# Fitting a minibinder to a greasy, charged surface

How does one small protein cover both oily side chains and a cluster of acids? That is the problem posed by this site on the transcriptional regulator SbtR-like C-terminal domain-containing protein from Planotetraspora phitsanulokensis. A loop carrying valine, proline and arginines leads into a helix whose face turns from hydrophobic to acidic.

Target sequence: MDHGHAYRVPRRADLVLAVLQHDVDECFETARELAAAHPPMCALTLWLDRYCAFVLTKHGLAAALHSGEATFAGLGAQLLERLEPALDELVQAARAAGEMGDGASAMDLLRAVAHLCTPGPSHIDYTRRMITLLLAGLRQGSAAQRADPAAWATDETR

The starting minibinder has 85 residues in three helices: QSLFSFVLEGYERYERLEATRPPSPEVLRLMFEFWELAYEQLDLMRRYRRVRRAGDGEAARRELREIRRRMRRVWERMKEVVRRL

Modelled complex:
């Protein structure tokens, strides 16, 4: 039976990548929808919650990457690069409205939130709480939010 | 449950079956159906977003309800396929 012999299950990597690309595109385009429907800082907060959920649903992707599938090479960096312009639009709108300082770039926020997602989806309450604190710091620190590596090197915070 | 995580679940179940013996014709057919349903769901999700962005009239709301109903049917079928794996 040639069909039974010739049939092969479509590769996991191909379908996973297709779904991932769709989810990234959805996340990217959601930024414009939120910006149209909400004040700037609210839109930013809602978008980061959506991005957090996106990252957490991809928690199993690390296992796929460690399986040695070439399809996933460099994917993390590519995802950040695709999403950065969407978040940057929200950040610039919040800055223009006077709601947010200039202490963190859009790429800083993408990386920071991704790291906060490392414990996985069972720790979503922790992740959301830390994002809330991060955003509060960006509002309250607008005049003094610049990171200063020299200050950390000379200032004992023990 | 997201479509991404559900796709991973379906392949994990298939891979466990494959590890114990070569997949039967029925298992292969189920995985082809799962794959086709996943792409149909992606298409419906893209169409849903497109309609939502284009307008908010009564015709748009009716079309969104129809797309959502079809998405639910595809999702239920995908769950049934995974249960049979």
């Amino acid at each position: 039976m040639d069909h039974g012999h010739a049939y092969r299950v479509p590769r996991r990597a191909d379908l996973v990548l297709a779904v991932l690309q769709h989810d990234v595109d959805e996340c990217f385009e959601t930024a414009r929808e939120l910006a149209a429907a909400h004040p700037p800082m609210c839109a930013l907060t809602l978008w980061l919650d959506r991005y957090c959920a996106f990252v957490l649903t991809k928690h199993g992707l690390a296992a796929a990457l460690h399986s040695g599938e070439a399809t996933f090479a460099g994917l993390g960096a590519q995802l950040l690069e695709r999403l950065e312009p969407a978040l940057d639009e929200l950040v610039q709108a919040a800055r223009a409205a006077g709601e947010m300082g200039d202490g963190a770039s859009a790429m800083d926020l993408l990386r920071a939130v991704a790291h906060l997602c490392t414990p996985g989806p069972s720790h979503i309450d922790y992740t959301r709480r830390m994002i809330t604190l991060l955003l509060a710091g960006l509002r309250q620190g607008s005049a003094a939010q610049r990171a200063d590596p020299a200050a950390w090197a000379t200032d004992e915070t023990r | 449950q997201s479509l991404f995580s559900f796709v991973l679940e379906g392949y994990e179940r298939y891979e466990r079956l494959e590890a114990t013996r070569p997949p039967s014709p029925e298992v292969l057919r189920l995985m082809f159906e799962f794959w086709e349903l996943a792409y149909e769901q992606l298409d419906l999700m893209r169409r849903y977003r497109r309609v939502r962005r284009a307008g908010d009239g009564e015709a748009a709301r009716r079309e969104l309800r129809e797309i959502r109903r079809r998405m639910r049917r595809v999702w239920e079928r995908m769950k049934e396929v995974v249960r049979r794996l």

The structures and the binding verdicts drawn from them are all computed, not measured. Each trial modifies the baseline, the best design so far, and its substitutions carry forward only if it improves on that baseline. Residues belong to the binder unless marked as the target's.

## The first helix and its neighbors

Trial 1 changes Leu8 to Phe and Tyr11 to Glu. Leu8 grazes target Val16, while Tyr11 lies against target Val9, Arg11, Arg12 and Leu15 and hydrogen-bonds to the backbone of target Pro10. The variant is one to drop, predicted to bind far worse. No reliable pose emerges. Losing the well-connected ring is a plausible cause, though Phe8 may contribute.

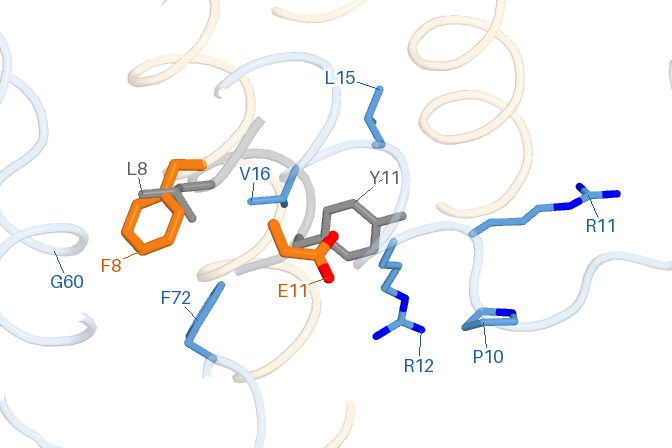
Tyr11 to Glu and Leu8 to Phe, with old side chains gray, new ones orange, and target residues, including Pro10, Arg12, Leu15 and Val16, blue. In every panel, a dashed line is a polar contact in that particular model; only those that persist from model to model count as bonds in the text.

Trial 2 changes Phe4 to Leu and Leu28 to Met. Phe4 nestles among target Val16, Val19, Lys58 and Leu61, and Leu28 brushes target Tyr7 and Val9. The pair is expected to leave binding about as it is. Leu4 loses target Leu61, Met28 settles against the loop, and Arg49 sheds some contacts, so gains and losses may cancel.

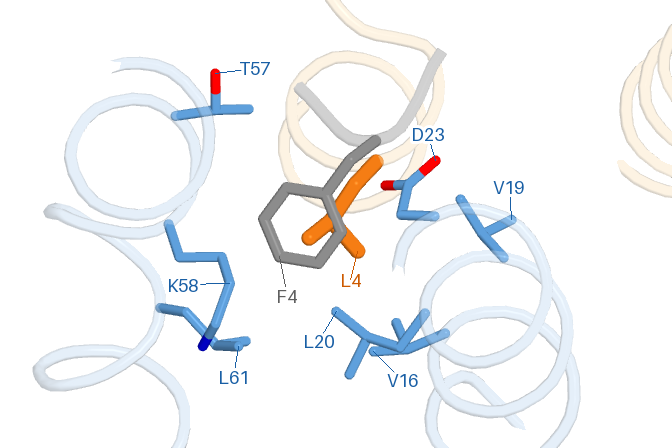
Phe4 to Leu beside target Val16, Val19, Lys58 and Leu61.

Trial 3 changes Tyr11 to Trp, at the hydrogen bond to target Pro10, and Arg53 to Ser, at a salt bridge to target Glu29. With these in place, the target is predicted to be engaged less well than by the baseline. The pose is uncertain, and either the missing hydroxyl or the missing charge could be responsible.

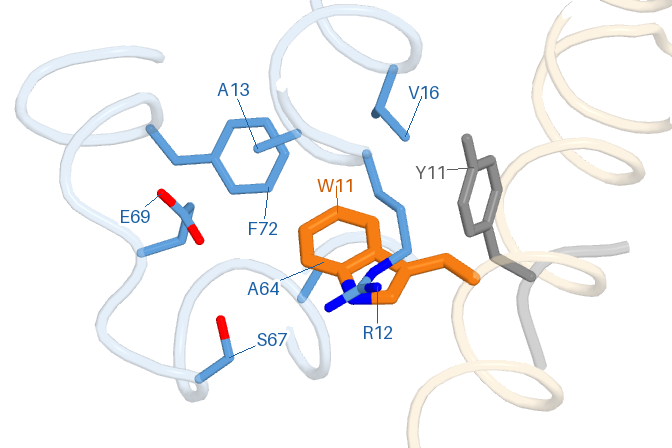
Tyr11 to Trp with target Arg12, Ala13, Val16 and Phe72.

Trial 4 changes Leu3 to Tyr and Tyr14 to Phe. The original residues rest on target Val19 and Val9, respectively. With both installed, the design is predicted to be a far inferior binder. It cannot be placed reliably. Tyrosine may fit poorly where leucine sat, but the two effects cannot be separated.

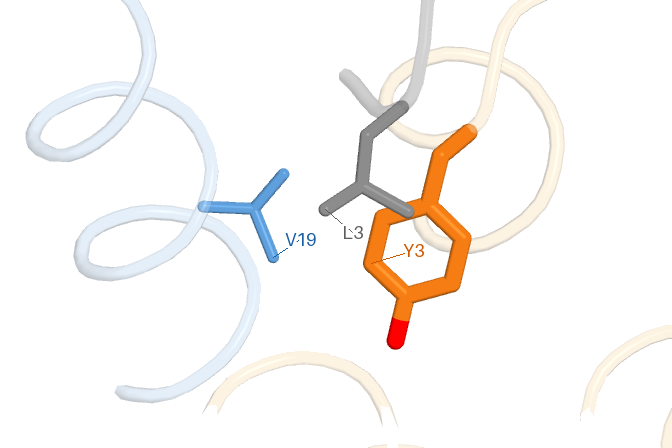
Leu3 to Tyr beside target Val19.

## The second helix, from the target's loop to its acids

Trial 5 changes Phe32 to Trp and Arg46 to Tyr. Phe32 covers target Tyr7, Arg8 and Pro10, while Arg46 just reaches target His22. This variant is a keeper, predicted to bind better, and becomes the baseline. Trp32 hydrogen-bonds to the target backbone at His5 and Arg8. Tyr46 leans on target His22, hydrogen-bonding to its backbone and to target Asp25. Both rings combine packing with polar bonds, and either could explain the gain.

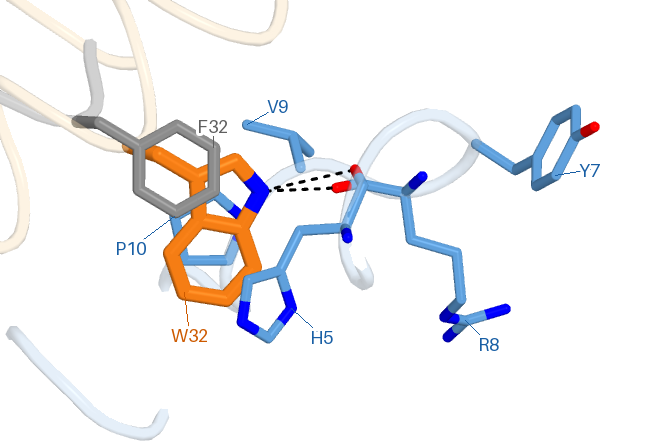
Phe32 to Trp with target His5, Tyr7, Arg8, Val9 and Pro10.

Trial 6 changes Arg49 to Met and Ala60 to Asp. Arg49 touches target Asp25 and forms a salt bridge with target Glu26, while Ala60 has no lasting contact. The pair is expected to weaken binding greatly. There is no dependable pose to show why.

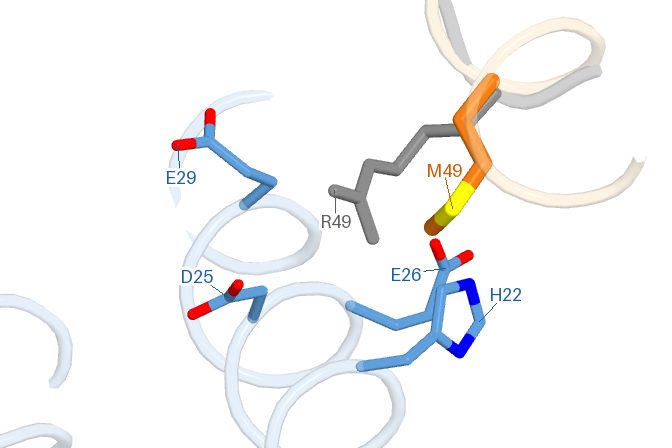
Arg49 to Met, overlaid on the earlier design's pose, near target His22, Asp25, Glu26 and Glu29.

Trial 7 changes Glu36 to Met and Arg70 to Glu, at positions without steady target contact. With these in place, modelled engagement is far poorer than the baseline's. Neither new residue holds the target, yet contacts slip at Phe4, Tyr11 and Arg49. The effect appears indirect.

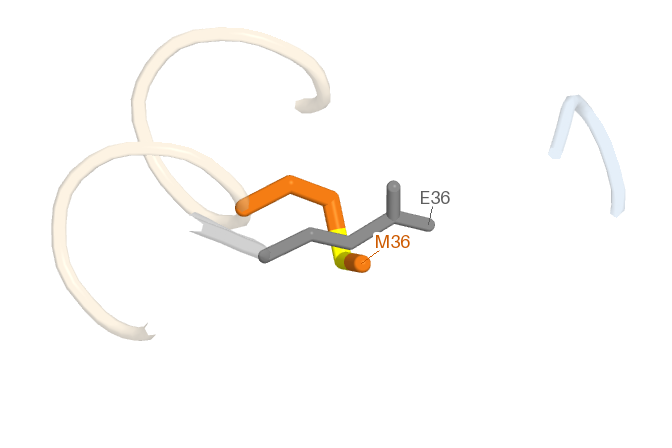
Glu36 to Met, with no target residue close enough to draw.

Trial 8 changes Trp32 to Phe and Arg52 to Asp. Trp32 holds the target's loop, and Arg52 forms salt bridges with target Glu26 and Glu33. The result is predicted to be a much inferior binder, with no trustworthy pose. Since the starting design docks with Phe32, suspicion falls on Asp52, which would face like charges.

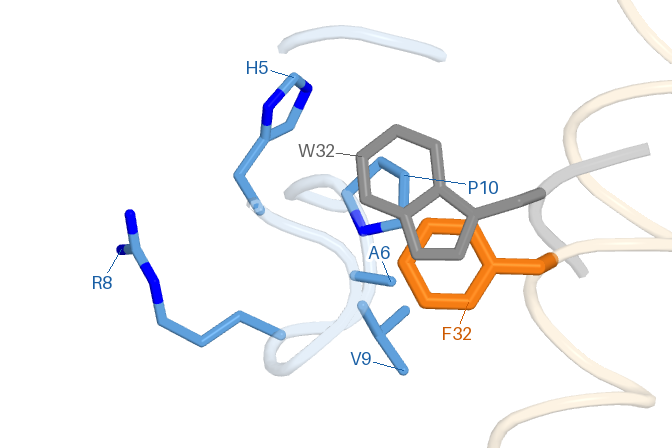
Trp32 to Phe with target His5, Arg8, Val9 and Pro10.

Trial 9 changes Trp35 to Ala and Arg49 to Met. Trp35 sits on target Pro10 and Leu15, and Arg49 on target Asp25 and Glu26. The variant is predicted to bind better and is kept as the new baseline. Ala35 still touches target Pro10, while Met49 stretches along target His22, Asp25, Glu26 and Glu29. Broader packing may compensate for the lost salt bridge. Met49 also appears in trial 6, so its companion substitution evidently matters.

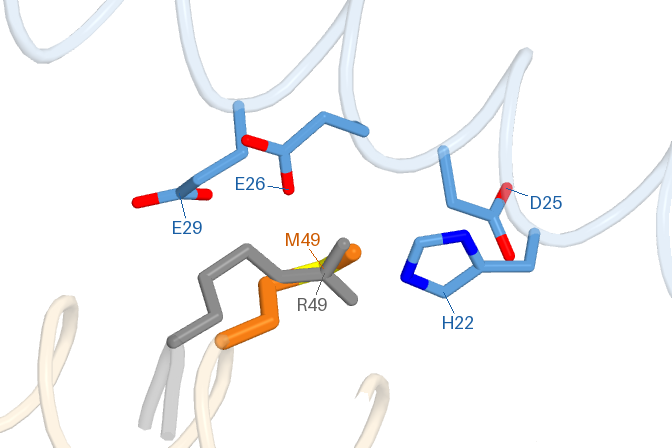
Arg49 to Met beside target His22, Asp25, Glu26 and Glu29.

## The hydrophobic patch and its surroundings

Trial 10 changes Phe4 to His and Met31 to Leu. Phe4 contacts target Val16, Val19, Leu20, Lys58 and Leu61, and Met31 meets target Val9. The pair is expected to weaken binding sharply. No convincing pose forms. Polar histidine probably suits this greasy patch poorly, although Leu31 may also cost something.

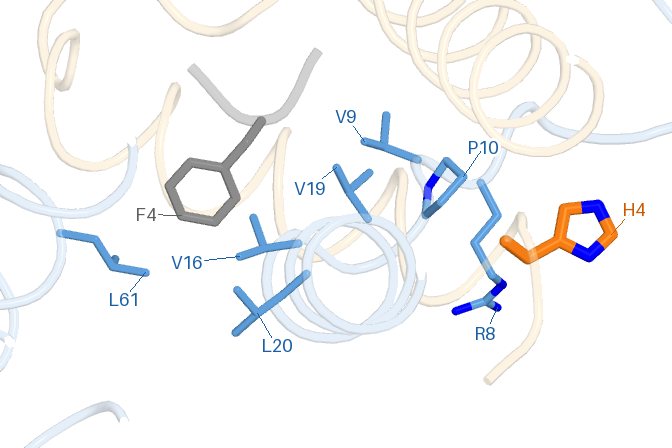
Phe4 to His, overlaid on the earlier design's pose, with target Val16, Val19, Leu20 and Leu61.

Trial 11 changes Glu12 to Gln and Arg53 to Val. Glu12 skims target Arg12, while Arg53 pairs with target Glu29. With these in place, predicted engagement falls far below the baseline's, and the pose is unresolved. As in trial 3, losing the Arg53 salt bridge is a possible cause.

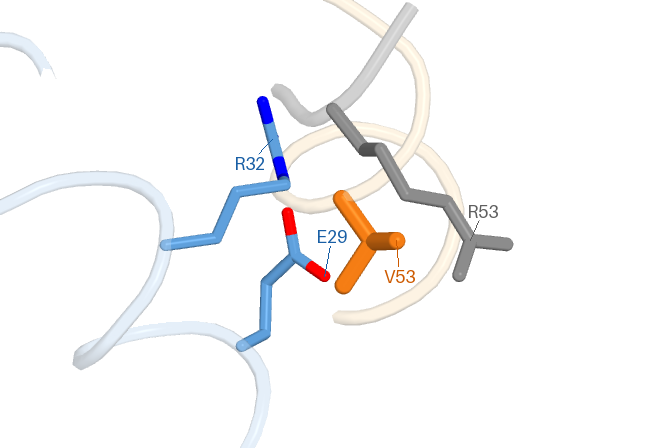
Arg53 to Val, overlaid on the earlier design's pose, near target Glu29 and Arg32.

Trial 12 changes Glu12 to Asp, near target Arg12, and Met31 to Leu, against target Val9. This design is predicted to prove a far poorer binder and has no reliable placement. Leu31 is shared with trial 10, hinting that flexible methionine fits the loop better, though neither trial isolates it.

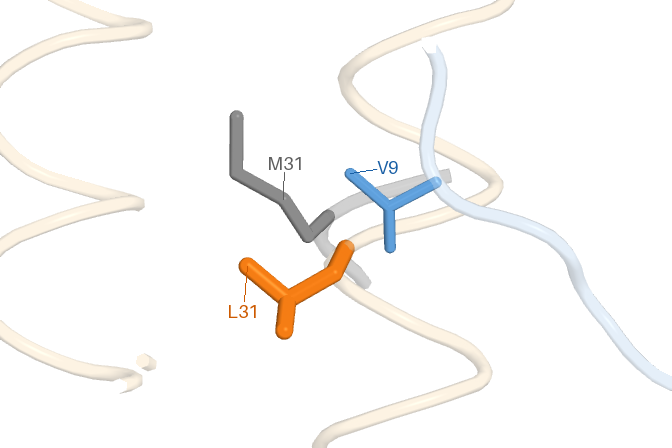
Met31 to Leu, overlaid on the earlier design's pose, beside target Val9.

Trial 13 changes Phe6 to Leu and Ala60 to Asp. Neither original residue touches the target consistently. The variant is a keeper, with better predicted binding, and both substitutions join the baseline. The new residues also lack steady contacts, leaving the gain unexplained. Both substitutions from trial 6 are now present, which shows how much an outcome can depend on the surrounding sequence.

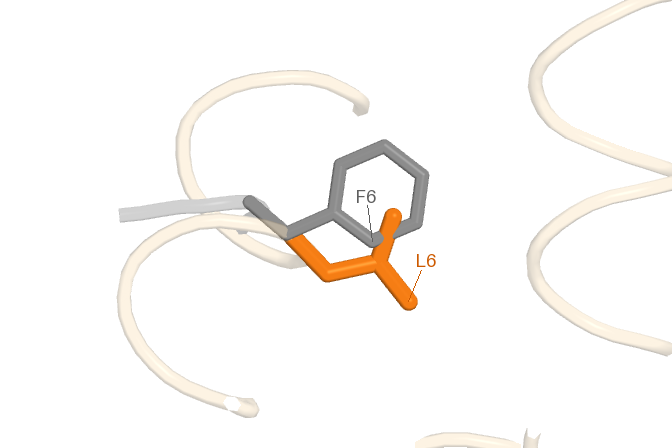
Phe6 to Leu, with no target residue near enough to show.

## Along the target's helix

Trial 14 changes Glu15 to Gln and Arg52 to Phe. Glu15 forms a salt bridge with target Arg12, as Arg52 does with target Glu26 and Glu33. The substitutions are expected to weaken binding. Gln15 manages a hydrogen bond to target Arg12, Phe52 only grazes target Glu33, and Met49 loses some packing. The loss of charge pairing is the likely reason.

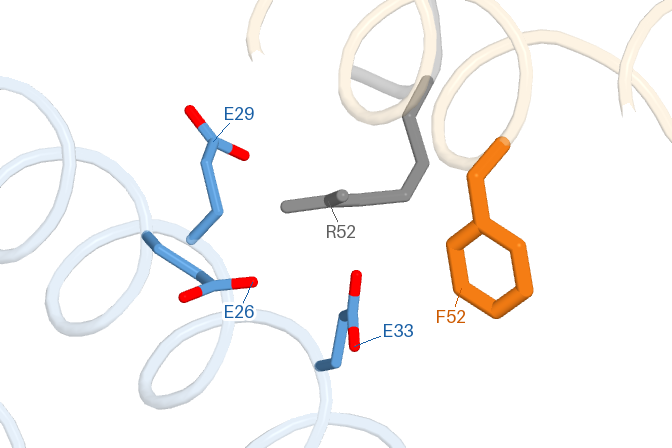
Arg52 to Phe with target Glu26, Glu29 and Glu33.

Trial 15 changes Ser2 to His and Leu42 to Arg. Ser2 brushes target Thr57, while Leu42 fits against target Ala18, Val19 and His22. With these in place, the target is engaged far worse in the prediction. His2 makes no steady contact, and Arg42 trades leucine's packing for a hydrogen bond to target Gln21. A charge probably sits badly on this largely nonpolar spot.

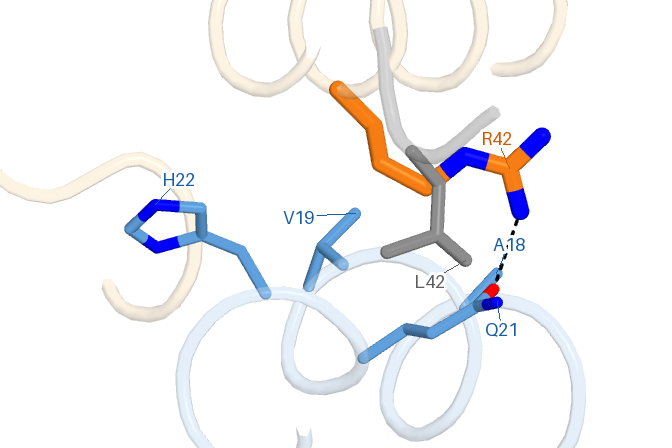
Leu42 to Arg with target Ala18, Val19, Gln21 and His22.

Trial 16 changes Arg50 to Glu and Arg68 to Glu, where neither arginine has a lasting target contact. The design is predicted to be a roughly equivalent binder, so the baseline stands. Both glutamates stay off the target, though Met49 loses target His22. These charge reversals may be tolerated because they lie outside the interface.

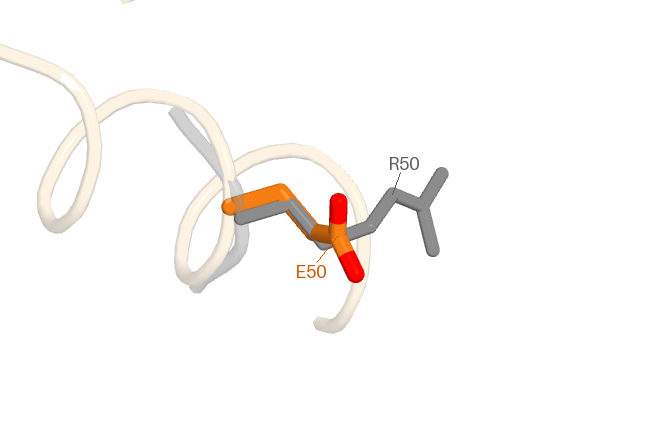
Arg50 to Glu, with no target residue close enough to draw.

Trial 17 changes Tyr39 to Met and Met49 to Ile. Tyr39 covers target Pro10 and Leu15, and Met49 spans target His22, Asp25, Glu26 and Glu29. The variant is dropped, predicted to bind worse. Met39 scarcely reaches target Leu15, and Ile49 retains only target His22 and Glu26. Thinner packing at either position could account for the decline.

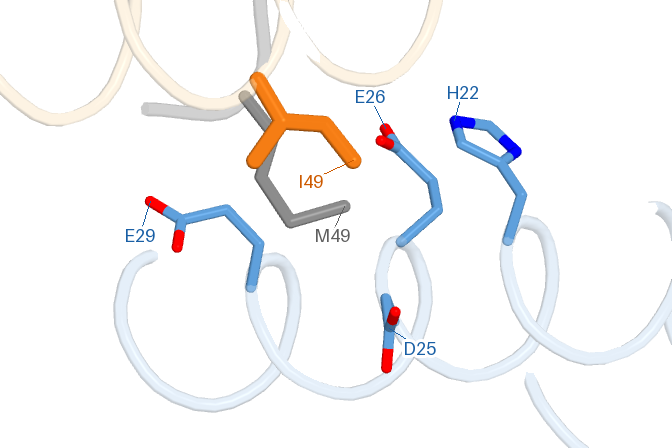
Met49 to Ile beside target His22, Asp25, Glu26 and Glu29.

## The whole interface

The best design comes from trial 13. It carries Phe6 to Leu, Phe32 to Trp, Trp35 to Ala, Arg46 to Tyr, Arg49 to Met and Ala60 to Asp. Its interface is confidently modelled, and it is predicted to bind far better than the start.

Final sequence: QSLFSLVLEGYERYERLEATRPPSPEVLRLMWEFAELAYEQLDLMYRYMRVRRAGDGEADRRELREIRRRMRRVWERMKEVVRRL

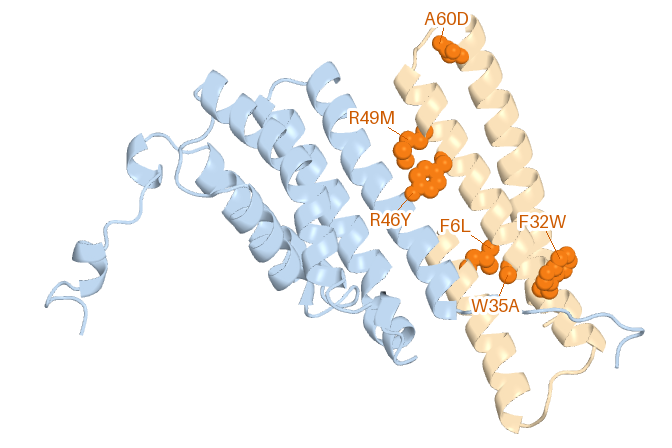
The final complex, with the target pale blue, the binder pale orange, and side chains that differ from the start as orange spheres.

The predictions favor nonpolar side chains at Leu3, Phe4, Val7 and Leu42, covering the patch around target Leu15 and Val19. Along the target's loop they favor aromatics at Tyr11, Tyr14, Trp32 and Tyr39, beside flexible Met31 and small Ala35. Tyr11 adds a backbone hydrogen bond, while Trp32 now rests on target Tyr7 without its earlier hydrogen bonds.

Toward the acidic end, they favor a hydrogen-bonding ring at Tyr46, a long unbranched chain at Met49, and positive charges at Arg52 and Arg53 facing target Glu26, Glu29 and Glu33. At the other end, Glu15 supplies the negative partner for target Arg12.

They argue against putting polar groups in the hydrophobic patch, replacing Tyr11, or removing the salt bridges at either end. Because the substitutions come in pairs, each preference is an inference, and even positions away from the target need checking in the sequence that will carry them.